Engineer: The target is a YchJ-like middle NTF2-like domain-containing protein from Bacteroidota: MNCNCGSNNPYGTCCMPFIEGHHQAPTAESLMRSRYTAFTLANIDYLMKTHHVSTRPIKDKLEILNWAKSVQWMGLTILNTQKGKAHDKDGIVEFKALYIENGTLQAIHEKSLFRNEKGIWYYVSGQHY

The starting antibody Fv, with heavy (HC) and light (LC) chains each numbered sequentially: VH: QVQLQESGPGLVKPSETLSLTCTVSGFSISDYHWHWVRQAPGKGLEWLGVILPDGKTYYNTPFTSRLTISVDTSKNQFSLKLSSVTAADTAVYYCARLEQGAFEHWGQGTLVTVSS VL: EIVLTQSPDFQSVTPKEKVTITCRASQSVYFELHWYQQKPDQSPKLLIKHANTLQSGIPSRFSGSGSGTDFTLTINSLEAEDAATYYCQQGFDTERTFGQGTKLEIK

A model of the two together, with the target as the first chain:
Amino acid sequence: MNCNCGSNNPYGTCCMPFIEGHHQAPTAESLMRSRYTAFTLANIDYLMKTHHVSTRPIKDKLEILNWAKSVQWMGLTILNTQKGKAHDKDGIVEFKALYIENGTLQAIHEKSLFRNEKGIWYYVSGQHY
Amino acid sequence: QVQLQESGPGLVKPSETLSLTCTVSGFSISDYHWHWVRQAPGKGLEWLGVILPDGKTYYNTPFTSRLTISVDTSKNQFSLKLSSVTAADTAVYYCARLEQGAFEHWGQGTLVTVSS
Amino acid sequence: EIVLTQSPDFQSVTPKEKVTITCRASQSVYFELHWYQQKPDQSPKLLIKHANTLQSGIPSRFSGSGSGTDFTLTINSLEAEDAATYYCQQGFDTERTFGQGTKLEIK
Repeated sequence: MNCNCGSNNPYGTCCMPFIEGHHQAPTAESLMRSRYTAFTLANIDYLMKTHHVSTRPIKDKLEILNWAKSVQWMGLTILNTQKGKAHDKDGIVEFKALYIENGTLQAIHEKSLFRNEKGIWYYVSGQHY
Repeated sequence: QVQLQESGPGLVKPSETLSLTCTVSGFSISDYHWHWVRQAPGKGLEWLGVILPDGKTYYNTPFTSRLTISVDTSKNQFSLKLSSVTAADTAVYYCARLEQGAFEHWGQGTLVTVSS
Repeated sequence: EIVLTQSPDFQSVTPKEKVTITCRASQSVYFELHWYQQKPDQSPKLLIKHANTLQSGIPSRFSGSGSGTDFTLTINSLEAEDAATYYCQQGFDTERTFGQGTKLEIK
């Protein structure tokens, strides 16, 4: 089955190695794609682990899980990237994620900041449109 | 509703240790990042440090040798100790809760005066 | 250390005028810039998060813009209650820093 992140690759060779903990996501974009896929799978542990500790929403863990289960995910589009390559220390990924909530099409349009610490990429925060 | 309340002595002698406690109500202290910020009279805001849920601390560089932030989960409190104080440490001290990168909740502040 | 420099330090303004306060960072903070209002004898109050996100309960006359190193807080049609000191704060570095503040007074 193709990965939910929209790469047109099978899940097993796209996001699964990152979500299952076999490999680290090598770029900010690959981390973003894997986090989107984790949302579609309601894999809250991956979402917490890959969220930078300085901003990790520990108190909202259950709320995020329940929300991710309650919506129908419709796709991810990567709009732009700024830095975030394997050797960079930080990077920006701009994306749009579509989902249906209570029968209504919704969109997340976000410019997300990522940070690389000792070879591991983390999501830090997002500016929403 | 989250409430943060600073408490401690309002007067501290030079060279002694300034000690403050922030009491948290409405939420478990283990769920958030807790900060101390101060403001000298007529001056701007100065970030002092943070304690994370796992007990890890980060301090503003000038304070690393003098500052200790700690948590007491049984009392739902976190604390500030600043050693070897001088008149330059006279300030209003705020406890604050970080949420999504910004300080959304602040205590009312407590003035600490360092004087002989 | 990331130094934030606000301009102006002080401004005396007439009600209904547009007020612009700038904040310049010594290095890029991307969008990790926040604005606070502090009235005399009060705690700071968050106005704008992540450069341009107006917080719930804050009047729509407040807005923020900018990215990278240059940021602006705008008050469209100043009200008397807006007399306060305004601070920018960067959240990019673990060691948080604040601008020196901008004091607004009503003429």

Analyst: Every structure and binding outcome here is a computed prediction, not a measurement.

Engineer: In the first step, LC Y30->F would impair recognition of the target. True?

Analyst: True, predicted recognition is severely impaired. In CDR-L1, the tyrosine hydrogen-bonds to target D90 and lies against D90, I92 and L113. With phenylalanine, no reliable binding pose emerges. Only the hydroxyl is removed, which suggests that its hydrogen bond is an anchor.

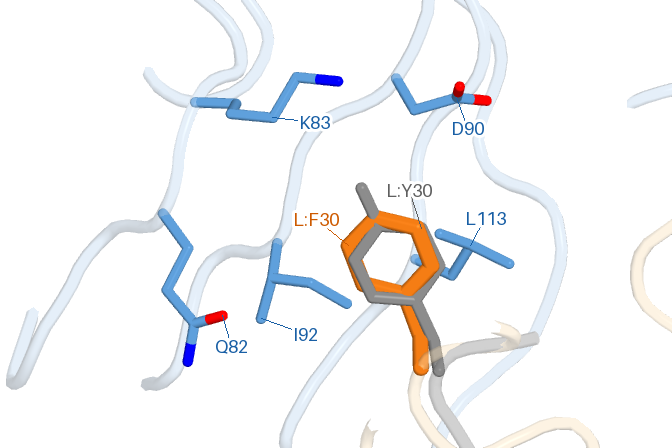
LC Y30->F near target D90, I92 and L113, with the old side chain gray, the new one orange and target residues blue. Dashes in these pictures mark polar contacts in a single prediction; the description keeps to bonds found in a majority of the models.

Engineer: Is LC Y30->L a favourable change?

Analyst: No, it is predicted to be highly unfavourable, and the pose is again uncertain. Leucine keeps some hydrophobic bulk, but offers neither the ring nor a hydrogen-bond donor for target D90.

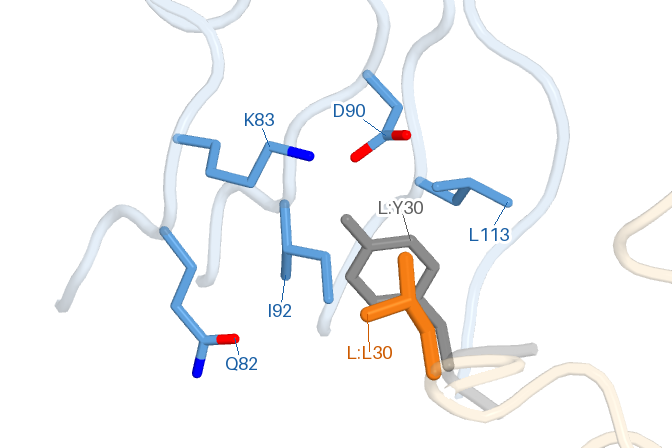
LC Y30->L near target D90, I92 and L113.

Engineer: Following LC H50->T and LC N52->T, how does the binder compare with the parent?

Analyst: It is predicted to bind worse. In the parent's CDR-L2, H50 hydrogen-bonds to the backbone of target G126 and, through its own backbone, to Q127, which LC N52 also touches. Threonine may be too short to reach G126, but the mutant has no dependable pose, and either mutation could be responsible.

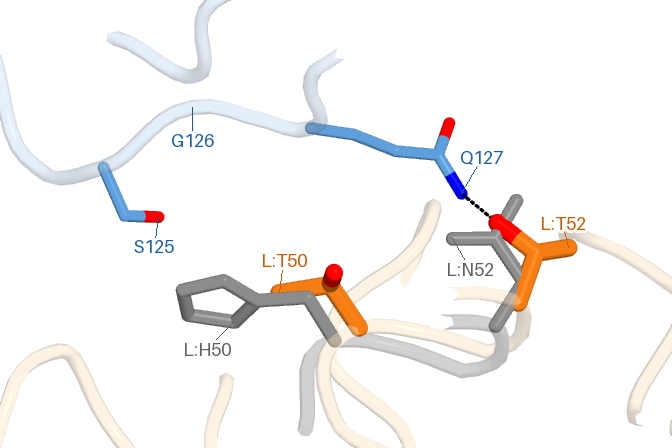
LC H50->T and LC N52->T near target S125, G126 and Q127.

Engineer: Does HC Y32->R reduce affinity?

Analyst: Yes, predicted affinity falls. This CDR-H1 tyrosine rests against target K59, whereas arginine only grazes it. Lost packing and a positive charge beside lysine are plausible causes.

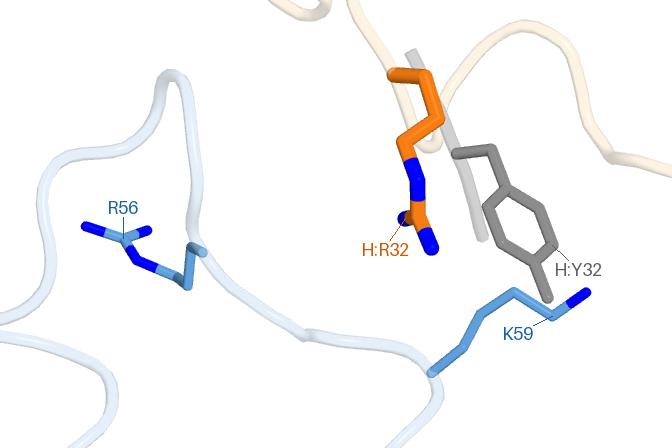
HC Y32->R near target R56 and K59.

Engineer: HC Y32->E with LC N52->S would impair recognition. True?

Analyst: Not true; predicted recognition stays about level, and the parent is kept. Glutamate still packs against target K59, while serine hardly reaches target Q127. HC F27 now meets K59, but the positive HC R97 also sits near that lysine, so gains and losses may cancel.

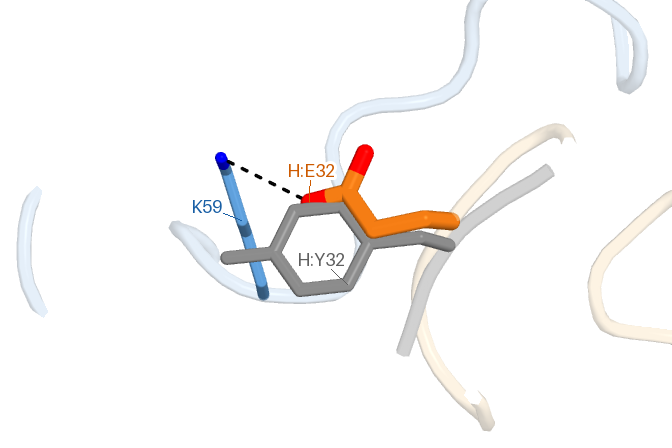
HC Y32->E near target K59.

Engineer: Is combining HC H33->L, LC Y30->F and LC F92->L favourable?

Analyst: No, the prediction is strongly unfavourable, with no trustworthy pose. In the parent, HC H33 hydrogen-bonds to the backbone of target V53 and S54, which a leucine side chain cannot do. LC F92, in CDR-L3, covers target D90 and L113 and makes a backbone hydrogen bond to R115. LC Y30->F is very damaging alone, so the cost of the other two is unclear.

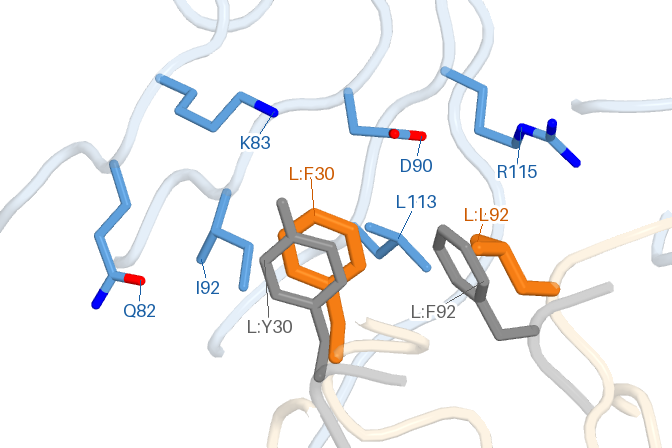
LC Y30->F and LC F92->L near target D90, I92, L113 and R115.

Engineer: After HC Y32->D, HC H33->M and LC F92->H, how does binding compare?

Analyst: It is predicted to be worse than the parent's. Methionine cannot donate histidine's hydrogen bonds to target V53 and S54, aspartate removes the ring beside K59, and LC H92 is a more polar partner for target L113. Any of these might matter, but the complex is too uncertain to say.

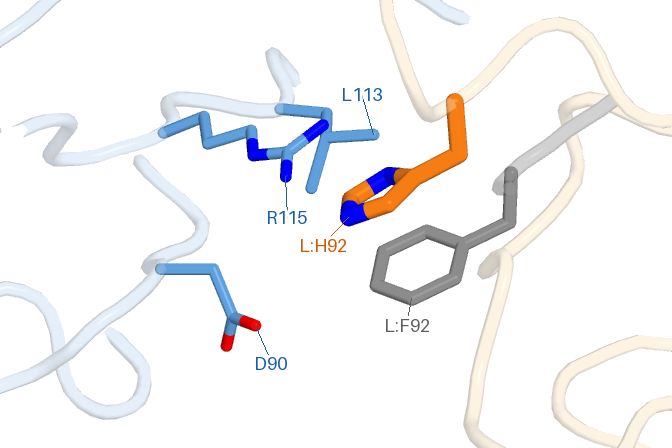
LC F92->H near target D90, L113 and R115.

Engineer: Does LC E32->A with LC F92->Y reduce affinity?

Analyst: Yes, it is expected to, and the pose is unresolved. LC E32, in CDR-L1, touches target L113 and hydrogen-bonds to S125. Alanine cannot make that side-chain bond, while tyrosine adds a hydroxyl near target D90. This step does not separate their effects.

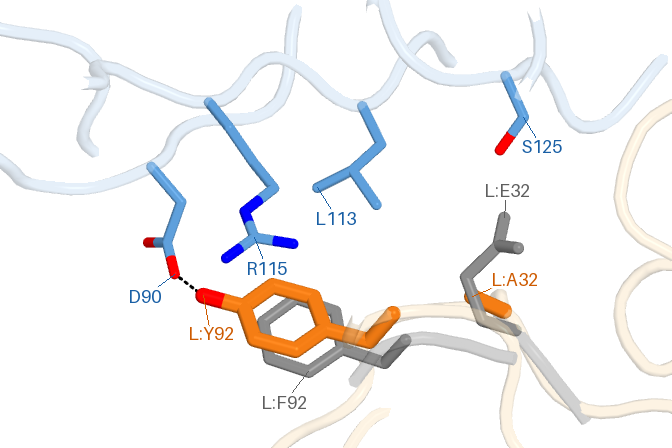
LC E32->A and LC F92->Y near target D90, L113, R115 and S125.

Engineer: HC D31->G would impair recognition. True?

Analyst: Not true; modelled recognition holds roughly steady. The CDR-H1 aspartate leans on target K59, and glycine makes no lasting contact, so that packing seems dispensable. The starting design remains the parent.

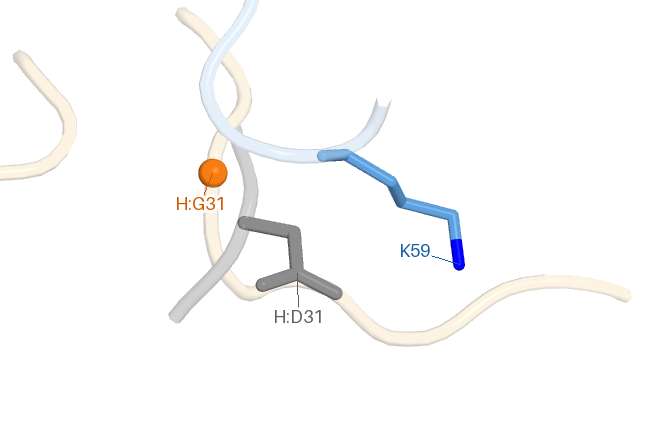
HC D31->G near target K59.

Engineer: Is HC P53->T with HC G101->T favourable?

Analyst: Yes, it is predicted to be, and both mutations enter the parent. In CDR-H2, threonine gives up proline's contact with target I58. In CDR-H3, where glycine had no steady contact, threonine brushes target T55 and S125, and neighbouring HC Q100 now packs against S125. The loop may be better seated, though neither mutation can be credited alone.

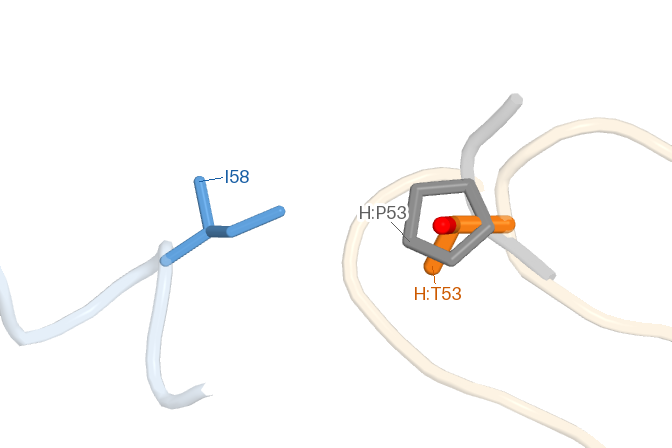
HC P53->T near target I58.

Engineer: Following HC Q100->S, how does the binder compare with this parent?

Analyst: It is predicted to bind better, so serine is carried forward. Glutamine's packing against target S125 gives way to glancing contact with T55 and S125, while HC H33 gains packing against target V53. A smaller CDR-H3 side chain may let the heavy chain settle against that target loop.

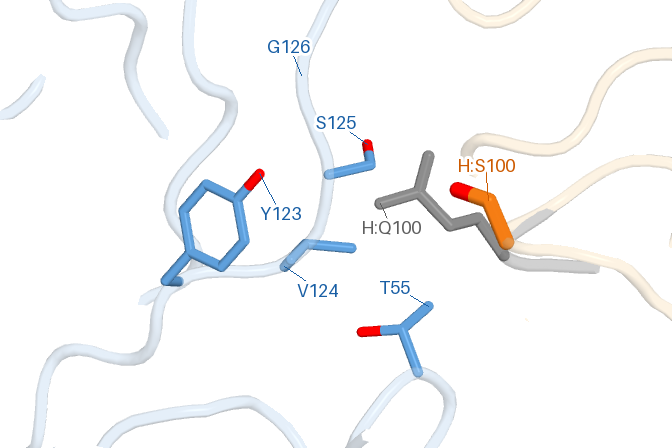
HC Q100->S near target T55, V124 and S125.

Engineer: Do HC D31->E, HC Y32->W and HC T101->V together reduce affinity?

Analyst: Yes, computed affinity drops sharply, and the parent stays. Glutamate only skims target I58 and K59, where aspartate packed on K59. Tryptophan spreads beyond K59 to R56 and P57, and valine keeps a faint touch on S125 but not T55.

HC E99 gains a salt bridge to target K59 and LC H50 a hydrogen bond to target S125. However, HC R97 nears K59, HC H33 loses packing on target V53, and LC F31 loses it on S125. Added bulk may shift the overall fit, though the contacts single out no cause.

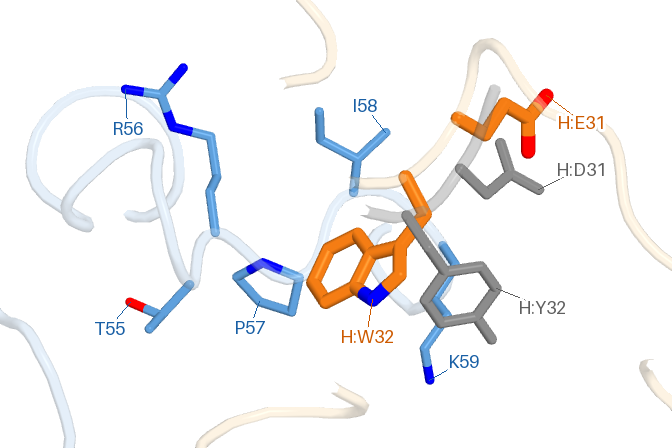
HC D31->E and HC Y32->W near target R56, P57, I58 and K59.

Engineer: LC Y30->V with LC F92->Y would impair recognition. True?

Analyst: True, the predicted loss is large, and neither is kept. LC Y30 contacts target Q82, D90, I92 and L113, whereas valine reaches only I92 and lacks the hydrogen bond to D90. HC H33 also loses packing on target V53, and LC F31 on target I92. LC Y92 keeps most of phenylalanine's contacts and adds its own hydrogen bond to D90, which apparently cannot replace what LC Y30 supplies.

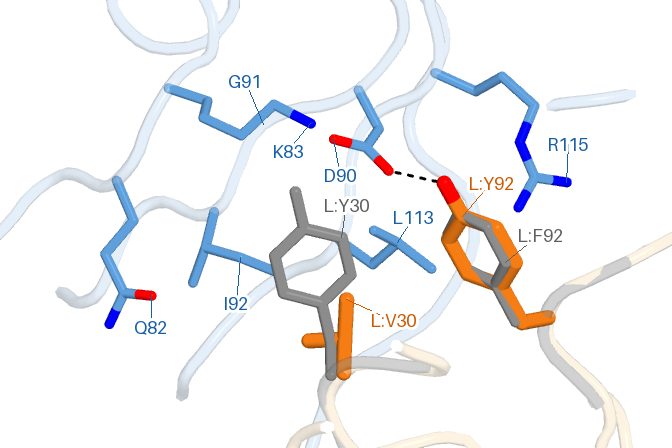
LC Y30->V and LC F92->Y near target D90, I92, L113 and R115.

Engineer: Is combining HC Y32->H, HC H33->N and HC Y58->H favourable?

Analyst: Yes, predicted binding improves, and all three are kept. HC H32 packs against target K59 as tyrosine did. HC N33 loses histidine's packing but retains the hydrogen bonds to the backbone of target V53 and S54, a role that suits a compact amide. HC position 58, in CDR-H2, has no steady contact before or after. The contacts do not explain the gain.

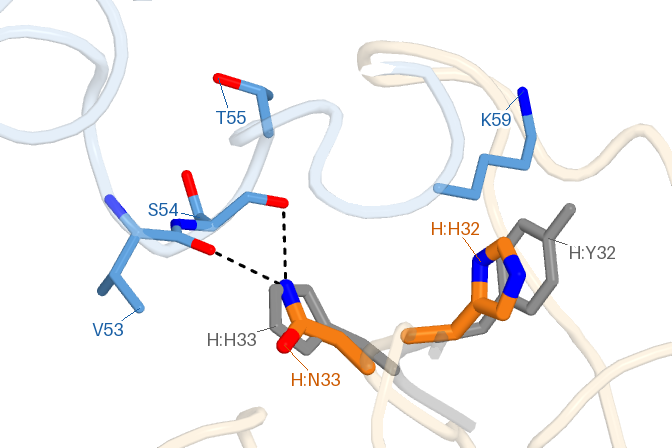
HC Y32->H and HC H33->N near target V53, S54 and K59.

Engineer: Which design is best overall?

Analyst: That one, predicted to bind far better than the start and with a confidently modelled interface. It carries HC Y32->H, H33->N, P53->T, Y58->H, Q100->S and G101->T, with LC unchanged: VH: QVQLQESGPGLVKPSETLSLTCTVSGFSISDHNWHWVRQAPGKGLEWLGVILTDGKTHYNTPFTSRLTISVDTSKNQFSLKLSSVTAADTAVYYCARLESTAFEHWGQGTLVTVSS VL: EIVLTQSPDFQSVTPKEKVTITCRASQSVYFELHWYQQKPDQSPKLLIKHANTLQSGIPSRFSGSGSGTDFTLTINSLEAEDAATYYCQQGFDTERTFGQGTKLEIK

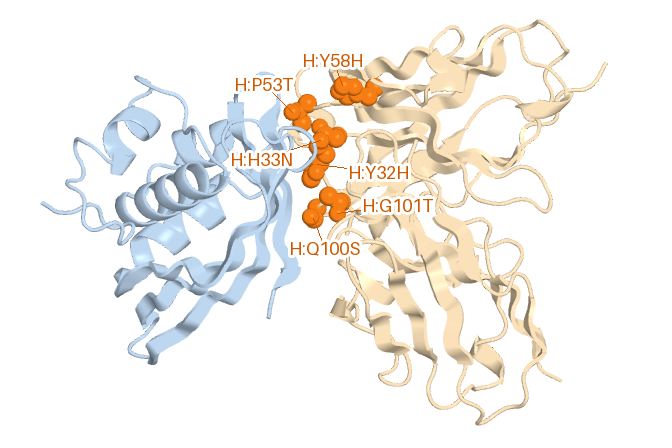
The final complex, with the target pale blue, the binder pale orange and side chains that differ from the start as orange spheres.

Engineer: What does this target want from a binder?

Analyst: Against the target's strands, the predictions favour tyrosine at LC 30, with its hydroxyl on target D90. They also favour keeping aromatic LC F31 and F92 around target L113, and hydrogen bonds from LC E32 to target S125 and LC H50 to target G126 and Q127, though none of those four is changed alone.

Along the target loop from V53 to K59, they favour a small serine at HC 100. On the evidence of combined mutations, they also favour a hydrogen-bond donor such as asparagine at HC 33, a modest ring at HC 32, and threonines at HC 53 and 101, with HC T53 touching target I58 in the final model.

They argue against purely hydrophobic replacements at LC 30, arginine at HC 32 and, less certainly, extra bulk beside target K59 or nonpolar side chains at HC 33.